# Shaping a minibinder for the excinuclease ATPase subunit

The target is a bacterial excinuclease ATPase subunit.

Target sequence: MMKISKLAACALILGATVPNVTYARDLDKSDPDRAHILAAVHRLNDGEPDLKDYHYFVVDLIKDHDAAFACVALADKDGSLEMTDDQAEIMKFALERRNAQWVATDLGGVGFAVGAKPVQSDCKVEGRIVDTRDDVNAALKAIAHKPFSSR

Starting binder: MEKSLEEVAEEILKEIVKLVREDGFKIEEDDVEVKKEGNSVELDSEYFRIRLVQEGDRFKLEMILGKPENHGLRYRDIFKKLRKLL

Predicted complex (target, then binder):
Amino acid sequence: MMKISKLAACALILGATVPNVTYARDLDKSDPDRAHILAAVHRLNDGEPDLKDYHYFVVDLIKDHDAAFACVALADKDGSLEMTDDQAEIMKFALERRNAQWVATDLGGVGFAVGAKPVQSDCKVEGRIVDTRDDVNAALKAIAHKPFSSR
Amino acid sequence: MEKSLEEVAEEILKEIVKLVREDGFKIEEDDVEVKKEGNSVELDSEYFRIRLVQEGDRFKLEMILGKPENHGLRYRDIFKKLRKLL
């Protein structure tokens, strides 16, 4: 797979087999950072009663140096798609590695009416795909609280 | 029952202001900046930024949280309650 980052214009001409591309970007399951990143997301959500018994379905997961972005949907403990029919939320997280530990920040989520299903485009932040450390930093800045003028 | 983007946005505005007050924060509906852009309405305040997006006959609610460490606001509980208005 060519790592073309966001230079989407590069892709078009190969034509050997057109994959049915739903980009579920993920880290290799053998990458120890994958487990550590998802564990950091779990730690951030500790104490939420209705999140205790679920698993994450990875919709989009990237790492670039000491930054990561995780976009996940809720799944039951079997990983079953039944959560997609009753579950109407994607959650998005920016992560930074600090002192060899991943630390997650909640970027917010996308909620749907019952019956809607999450798609990868729901993982955009401020209308943009998150690919790089700079994108993760921009996402963190976008959620920084901005006082309205009348404060 | 068919609801317009504007009707759903108004319901969400009233509910989120109520919920933020119930969490102990001072906010009025007039403190929320409302921006309409095509098929979306953004509600922005000191405590939240949310965007309601219409896709055909369905709605999506995006909630962009502030830094959670200092607010005490129950963002996920609020988000769950707001989704029920969709």
């Amino acid at each position: 797979m060519m790592k073309i980052s966001k230079l989407a214009a590069c892709a078009l001409i190969l034509g050997a087999t057109v994959p049915n591309v739903t980009y579920a970007r993920d880290l290799d399951k053998s990458d120890p950072d994958r487990a550590h990143i998802l564990a950091a997301v779990h730690r951030l959500n500790d104490g939420e009663p209705d999140l205790k018994d679920y698993h994450y379905f990875v919709v989009d997961l990237i790492k670039d140096h000491d930054a990561a972005f995780a976009c996940v949907a809720l799944a039951d403990k079997d990983g079953s798609l039944e959560m997609t029919d009753d579950q109407a939320e994607i959650m998005k997280f920016a992560l930074e590695r600090r002192n060899a530990q991943w630390v997650a920040t909640d970027l917010g989520g996308v909620g749907f009416a019952v019956g809607a299903k999450p798609v990868q485009s729901d993982c955009k932040v401020e209308g943009r795909i998150v690919d790089t450390r700079d994108d993760v930093n921009a996402a963190l800045k976008a959620i920084a609280h901005k006082p309205f003028s009348s404060r | 029952m068919e609801k317009s983007l504007e009707e759903v946005a108004e319901e969400i505005l009233k509910e989120i202001v109520k919920l933020v007050r119930e969490d102990g924060f001072k906010i009025e509906e007039d403190d929320v900046e409302v921006k309409k852009e095509g098929n979306s309405v953004e509600l922005d305040s000191e405590y939240f930024r949310i965007r309601l997006v219409q896709e055909g006959d369905r709605f999506k609610l995006e909630m962009i949280l502030g830094k959670p460490e200092n607010h005490g606001l129950r963002y996920r509980d609020i988000f769950k309650k707001l989704r029920k208005l969709l």

All structures and binding outcomes here are computed predictions; none has been measured.

## The second helix and nearby loop

The first variant makes the replacement F79L in the binder's second helix, and computed binding goes up. The phenylalanine rests against the target's E89, G109, V110 and G111, and leucine keeps all but E89. A smaller hydrophobic side chain may sit more comfortably on this glycine-rich strand. This becomes the working design.

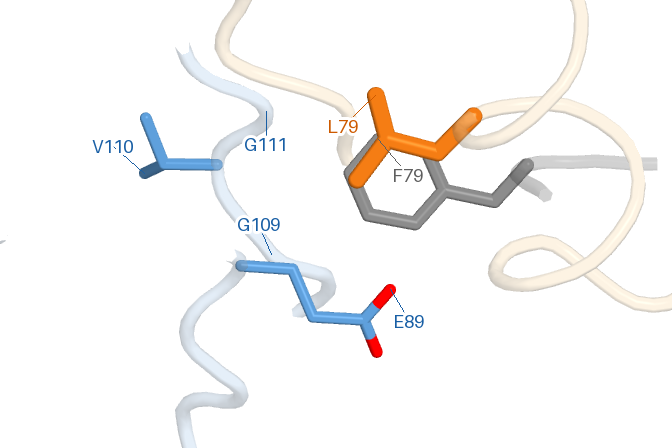
F79L beside target residues E89 and G109 to G111, with the old side chain gray, the new one orange and the target blue. The close-ups each come from a single predicted structure, whose polar contacts are dashed; the text counts only contacts that most of the models share.

Combining R51K and I64S in the strands, H71K in a loop and R83M in the helix leaves computed binding about level. M83 trades a salt bridge with the target's E89 for contact with G111 and F112, while positions 64 and 71 let go of the target's I143 and F148. Gains and losses may cancel, and the working design stays.

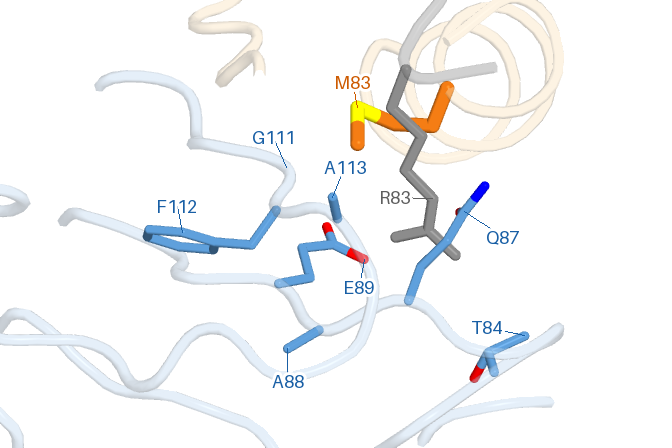
R83M among target residues Q87, E89, G111 and F112.

With N70F, H71F and R74Y in the loop and R83Y in the helix, the binder underperforms in silico. F70 finds the target's P147 and Y83 hydrogen-bonds to its G111 backbone, but the salt bridges to its E48 and E89 disappear, as does position 71's contact with its F148. The new rings apparently fail to repay those losses.

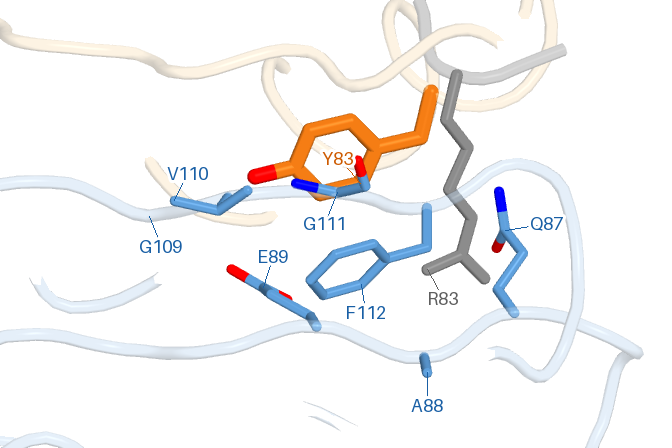
R83Y beside the target's E89, V110 and G111.

## The fourth strand and the helix beside it

L61V, in the binder's fourth strand, gives a predicted loss. L61 pairs backbone to backbone with the target's G111, whereas valine only grazes that strand. Branching close to the backbone may disturb the local fit, so leucine stays.

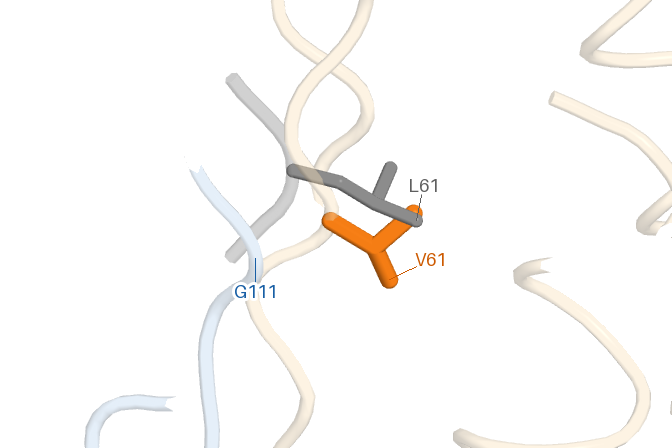
L61V opposite the target's G111.

Farther along the strand, L65R sends computed binding sharply down. Leucine only brushes the target's D106, yet with arginine the binder cannot be placed reliably on the target. The contacts do not explain so large a drop.

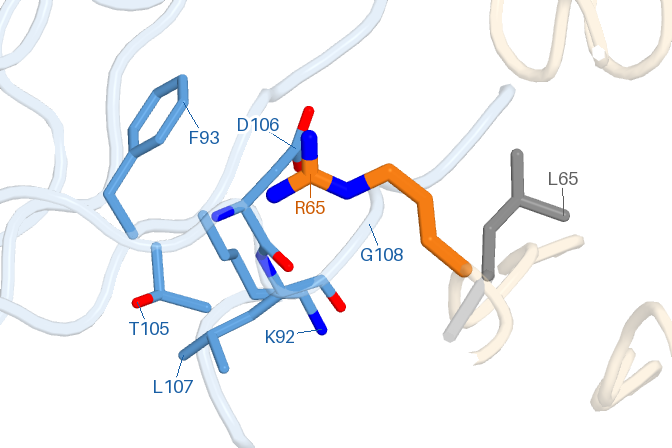
L65R laid onto the earlier design's pose, near the target's D106, L107 and G108.

The next variant joins L65R to the helix replacements D77T, K80R and R83M, and it outperforms the working design in silico by a wide margin. R65 now forms a salt bridge with the target's D106 and pairs with its L107 backbone. Where K80 had no lasting partner, R80 bridges to the target's D50 and E89. M83 gives up its predecessor's salt bridge and lies against the target's Q87, E89 and G111, while K84 reaches the target's D85. T77 stays clear.

Positive charges plausibly suit this acidic surface, though no one replacement can take the credit, and the effect of L65R evidently depends on its company. All four carry forward.

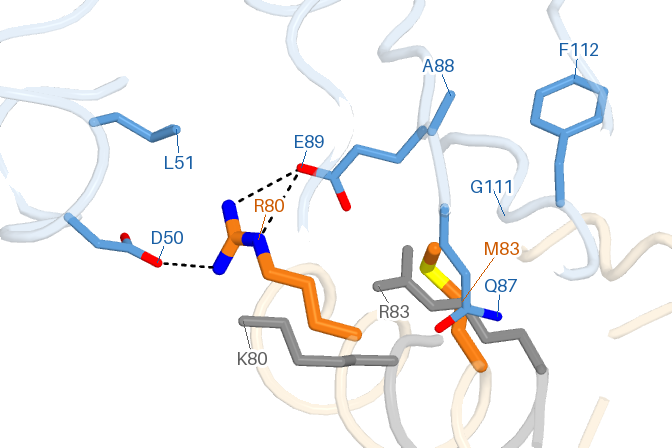
R83M and K80R with the target's D50, Q87, E89 and G111.

## The target's tail and the interface edges

D44P in the second strand and I64S in the fourth together bring a predicted gain. Both positions touch the target only lightly, before and after. Elsewhere, the binder's D30 and E33 gain hydrogen bonds to R151 and S150 in the target's tail, while R65 loses its pairing with the target's L107. The benefit may be indirect, through how the binder's sheet settles. Both replacements join the working design.

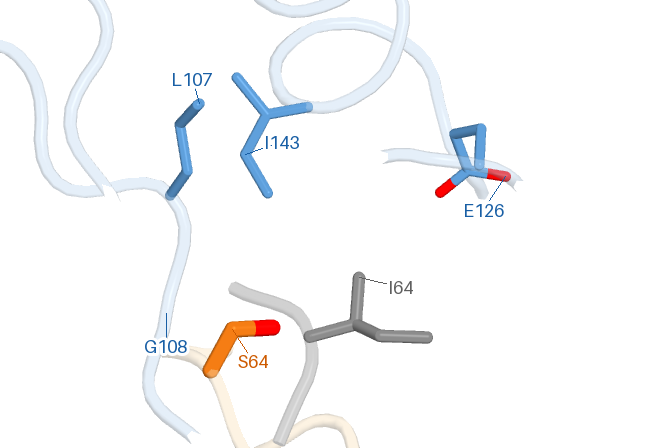
I64S near the target's L107, G108 and I143.

K84R, late in the second helix, makes no real difference to computed binding. Either side chain forms a salt bridge with the target's D85, which suggests that the two are interchangeable here. Lysine stays.

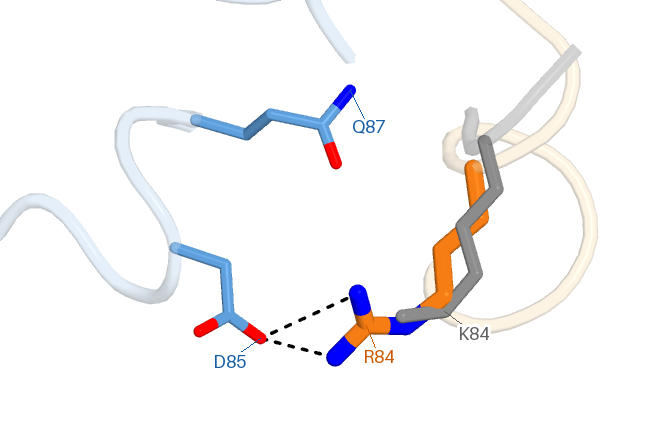
K84R beside the target's D85 and Q87.

The loop replacements D30E and E33T perform about as well as the working design in silico. They remove hydrogen bonds to the target's S149, S150 and R151, so those bonds seem to contribute little, perhaps because water serves an exposed chain end equally well. Neither replacement is kept.

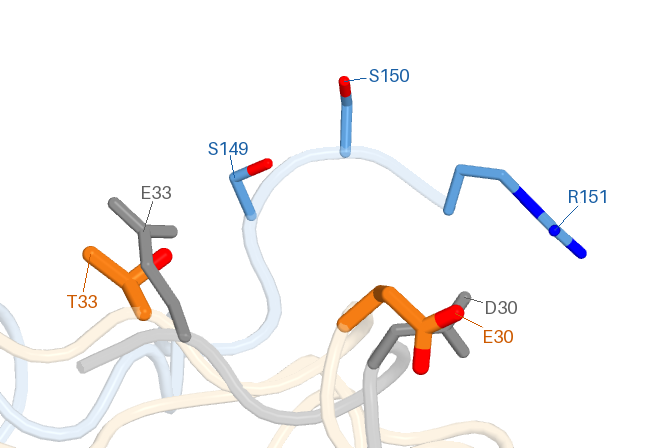
E33T and D30E along the target's S149, S150 and R151.

## Across the sheet and the helix end

With M63W in the fourth strand, computed binding goes down. Tryptophan preserves the backbone bond to the target's G109 and adds contact from G108 to V110, but the binder shifts and loses hydrogen bonds to the tail. The bulky ring may fit only by displacing the rest of the interface.

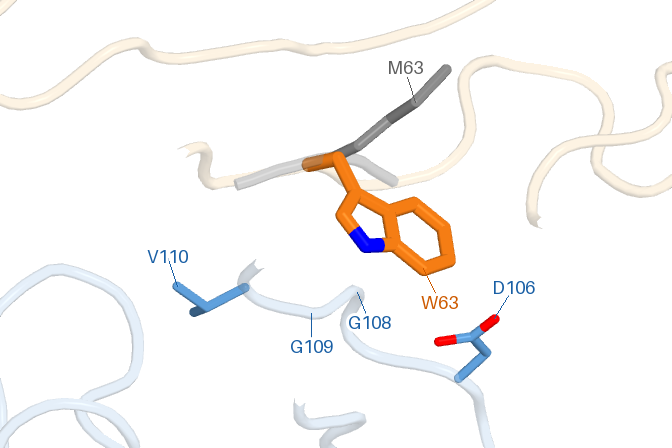
M63W against the target's G108, G109 and V110.

A variant carrying E33T, F59Y, M83R and L86R shows a large predicted loss. In the fourth strand, position 59 loses its backbone bond to the target's A113. At the binder's end, arginine gives up leucine's snug contact with the target's F112 and A113, although R83 regains the salt bridge to its E89. Since E33T was tolerated earlier, disruption around the target's F112 and A113 is a likelier cause.

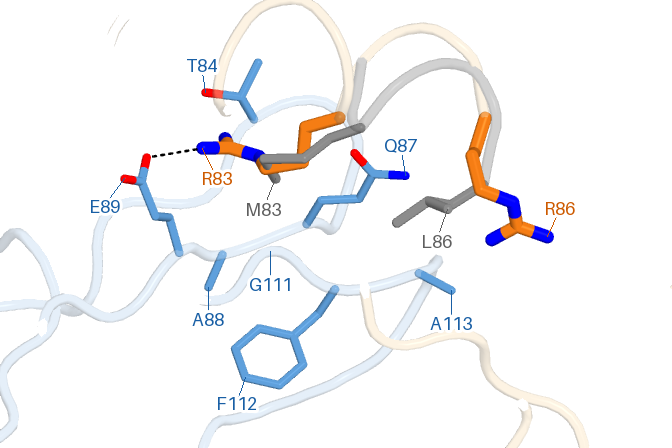
M83R and L86R near the target's E89, G111, F112 and A113.

Pairing R49D in the third strand with K67V in a loop lowers computed binding. R49 lies along the target's K146 and F148 and hydrogen-bonds to the K146 backbone. Aspartate offers only a salt bridge to that lysine, while V67 preserves contact with the target's F148. Arginine's reach may matter more than matching charges, though the pair does not isolate it.

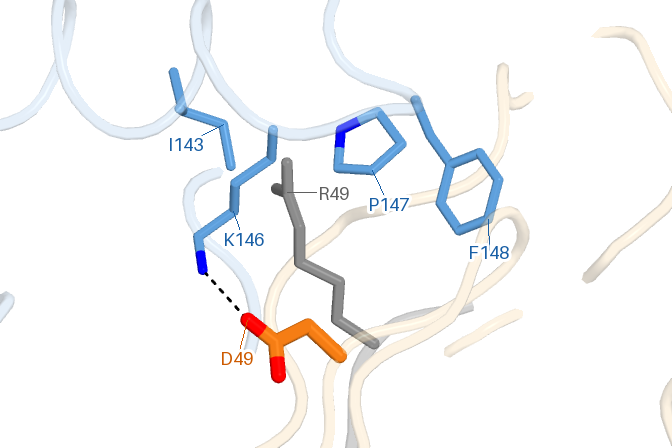
R49D beside the target's K146, P147 and F148.

V32I and K67N, both in loops, come with M83R and L86R, and the variant underperforms heavily in silico. No dependable arrangement of the complex emerges, so there are no new contacts to read. In the working design, K67 meets the target's F148, and M83 and L86 cover its G111 to A113. Both variants with arginine at 83 and 86 fare poorly, hinting that this patch prefers nonpolar partners.

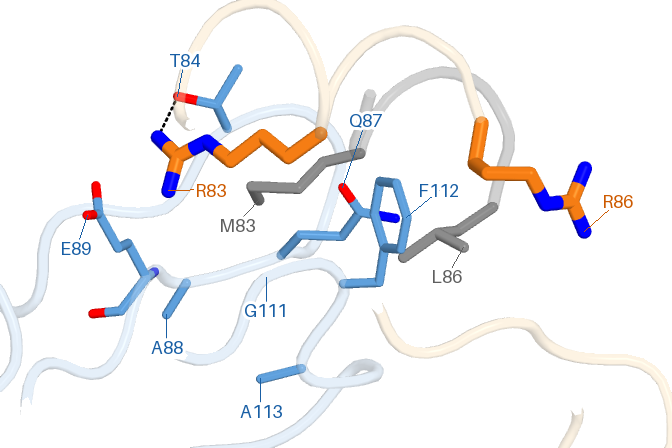
M83R and L86R with target residues Q87, E89, F112 and A113.

## The second and fourth strands

S45M, in the second strand, produces a predicted loss. Serine pairs its backbone with the target's F148, and methionine loses touch with the target. The binder's E33 also releases the target's S150. A small side chain may be what lets the tail lie alongside this strand, and S45 stays.

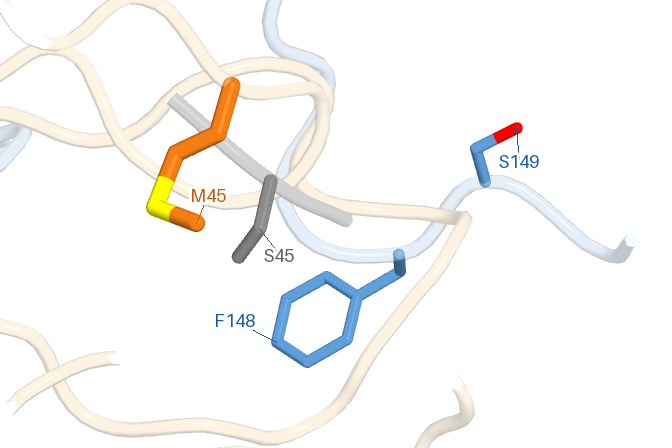
S45M next to the target's F148 and S149.

When E33F, S45N, L61I and L79P are combined, computed binding falls steeply. F33 leans on the target's S150, but the backbone bonds to its F148 and G111 are lost, P79 leaves its G109 and V110, and the binder shifts. Proline may distort the second helix, which would fit the binder's Y75 also losing its contacts, but the other replacements could share the blame.

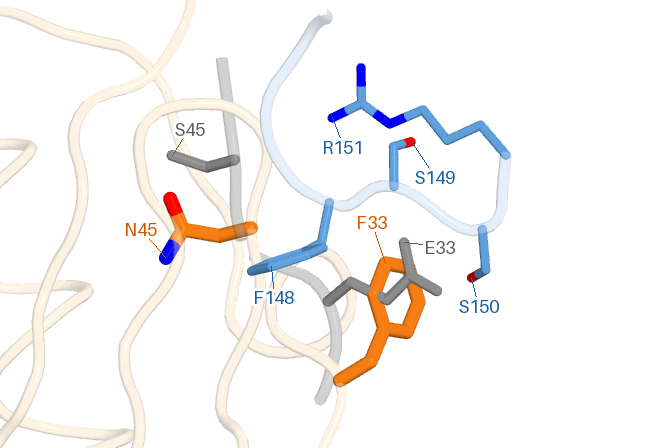
E33F and S45N along the target's F148 to R151.

P44S with L61I underperforms in silico. Position 44 loses its light touch on the target's F148, and hydrogen bonds to the tail fall away, while I61 retains the backbone bond to the target's G111. Those tail bonds seemed dispensable earlier, so the contacts explain little. Proline's rigidity or leucine's shape may be what is missed.

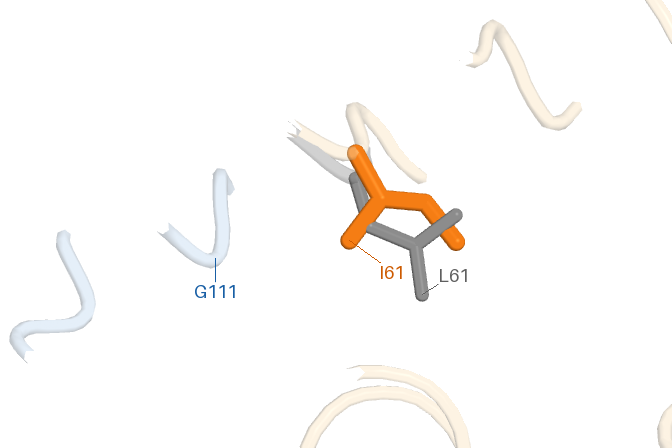
L61I opposite the target's G111.

## The helix face and its neighbors

For E33T and G66L in loops, plus T77H and M83R in the helix, the result is a predicted loss. L66 reaches the target's I143 and R83 bridges to its E89. However, position 83 leaves the target's G111, position 77 loses a hydrogen bond that threonine now makes to the target's D50, and the binder's S45 unpairs from the target's F148. The new contacts seem worth less than those they displace.

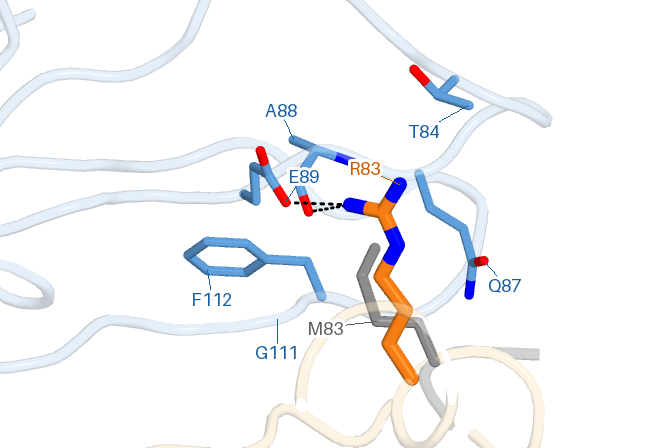
M83R among the target's Q87, A88, E89 and G111.

R58W and L61Q in the fourth strand, with R80S and K84R in the helix, drive computed binding far down. The binder's placement becomes too uncertain to interpret. The original residues contact the target's A116, G111, D50, E89 and D85. K84R was neutral alone, so suspicion falls on the others, including a polar residue at 61 and the removal of R80's charge.

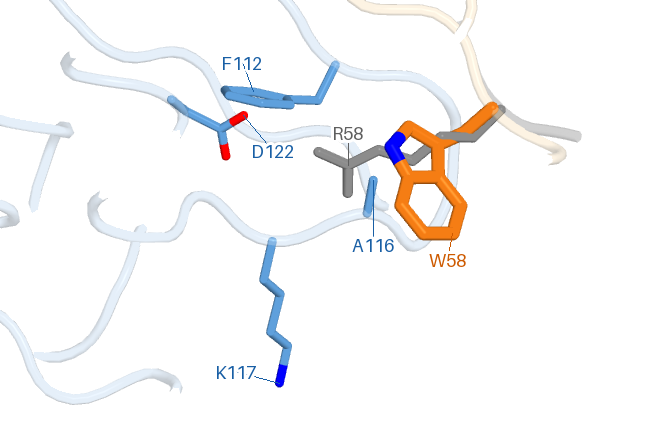
R58W laid onto the earlier design's pose, near the target's F112, A116, K117 and D122.

## The whole interface

The best design overall is the working design reached with D44P and I64S, which also carries L65R, D77T, L79 from the first replacement, K80R and R83M. It far outperforms the starting binder in silico, and its interface is predicted with confidence.

Final binder: MEKSLEEVAEEILKEIVKLVREDGFKIEEDDVEVKKEGNSVELPSEYFRIRLVQEGDRFKLEMSRGKPENHGLRYRTILRKLMKLL

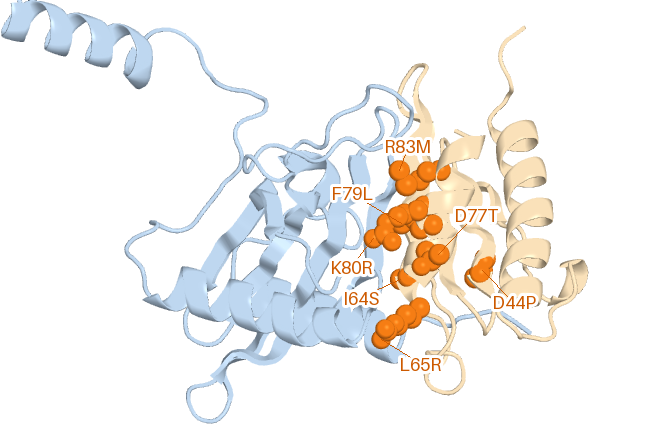
The final complex, with the target pale blue, the binder pale orange and side chains that differ from the start as orange spheres.

The predictions favor a binder that extends the target's sheet, with binder residues F59, L61 and M63 pairing along the backbone of the target's A113, G111 and G109. Leucine is preferred to valine at 61, and methionine to tryptophan at 63. A small serine at 45 supports further pairing with the target's F148, with the binder's long R49 lying alongside.

On the helix, they favor leucine over phenylalanine at 79 and, on evidence from combined replacements only, nonpolar M83 and L86 over the target's G111 to A113. Around that patch, the binder's basic R65, R76, R80 and K84 meet the target's acidic E48, D106, D50, E89 and D85. Lysine or arginine serves at 84, and the hydrogen bonds from binder positions 30 and 33 appear optional.

The predictions argue against added bulk at 45 or 63 and against introducing R65 without the accompanying helix replacements. Less directly, they also disfavor proline at 79, aspartate at 49, and arginines at both 83 and 86.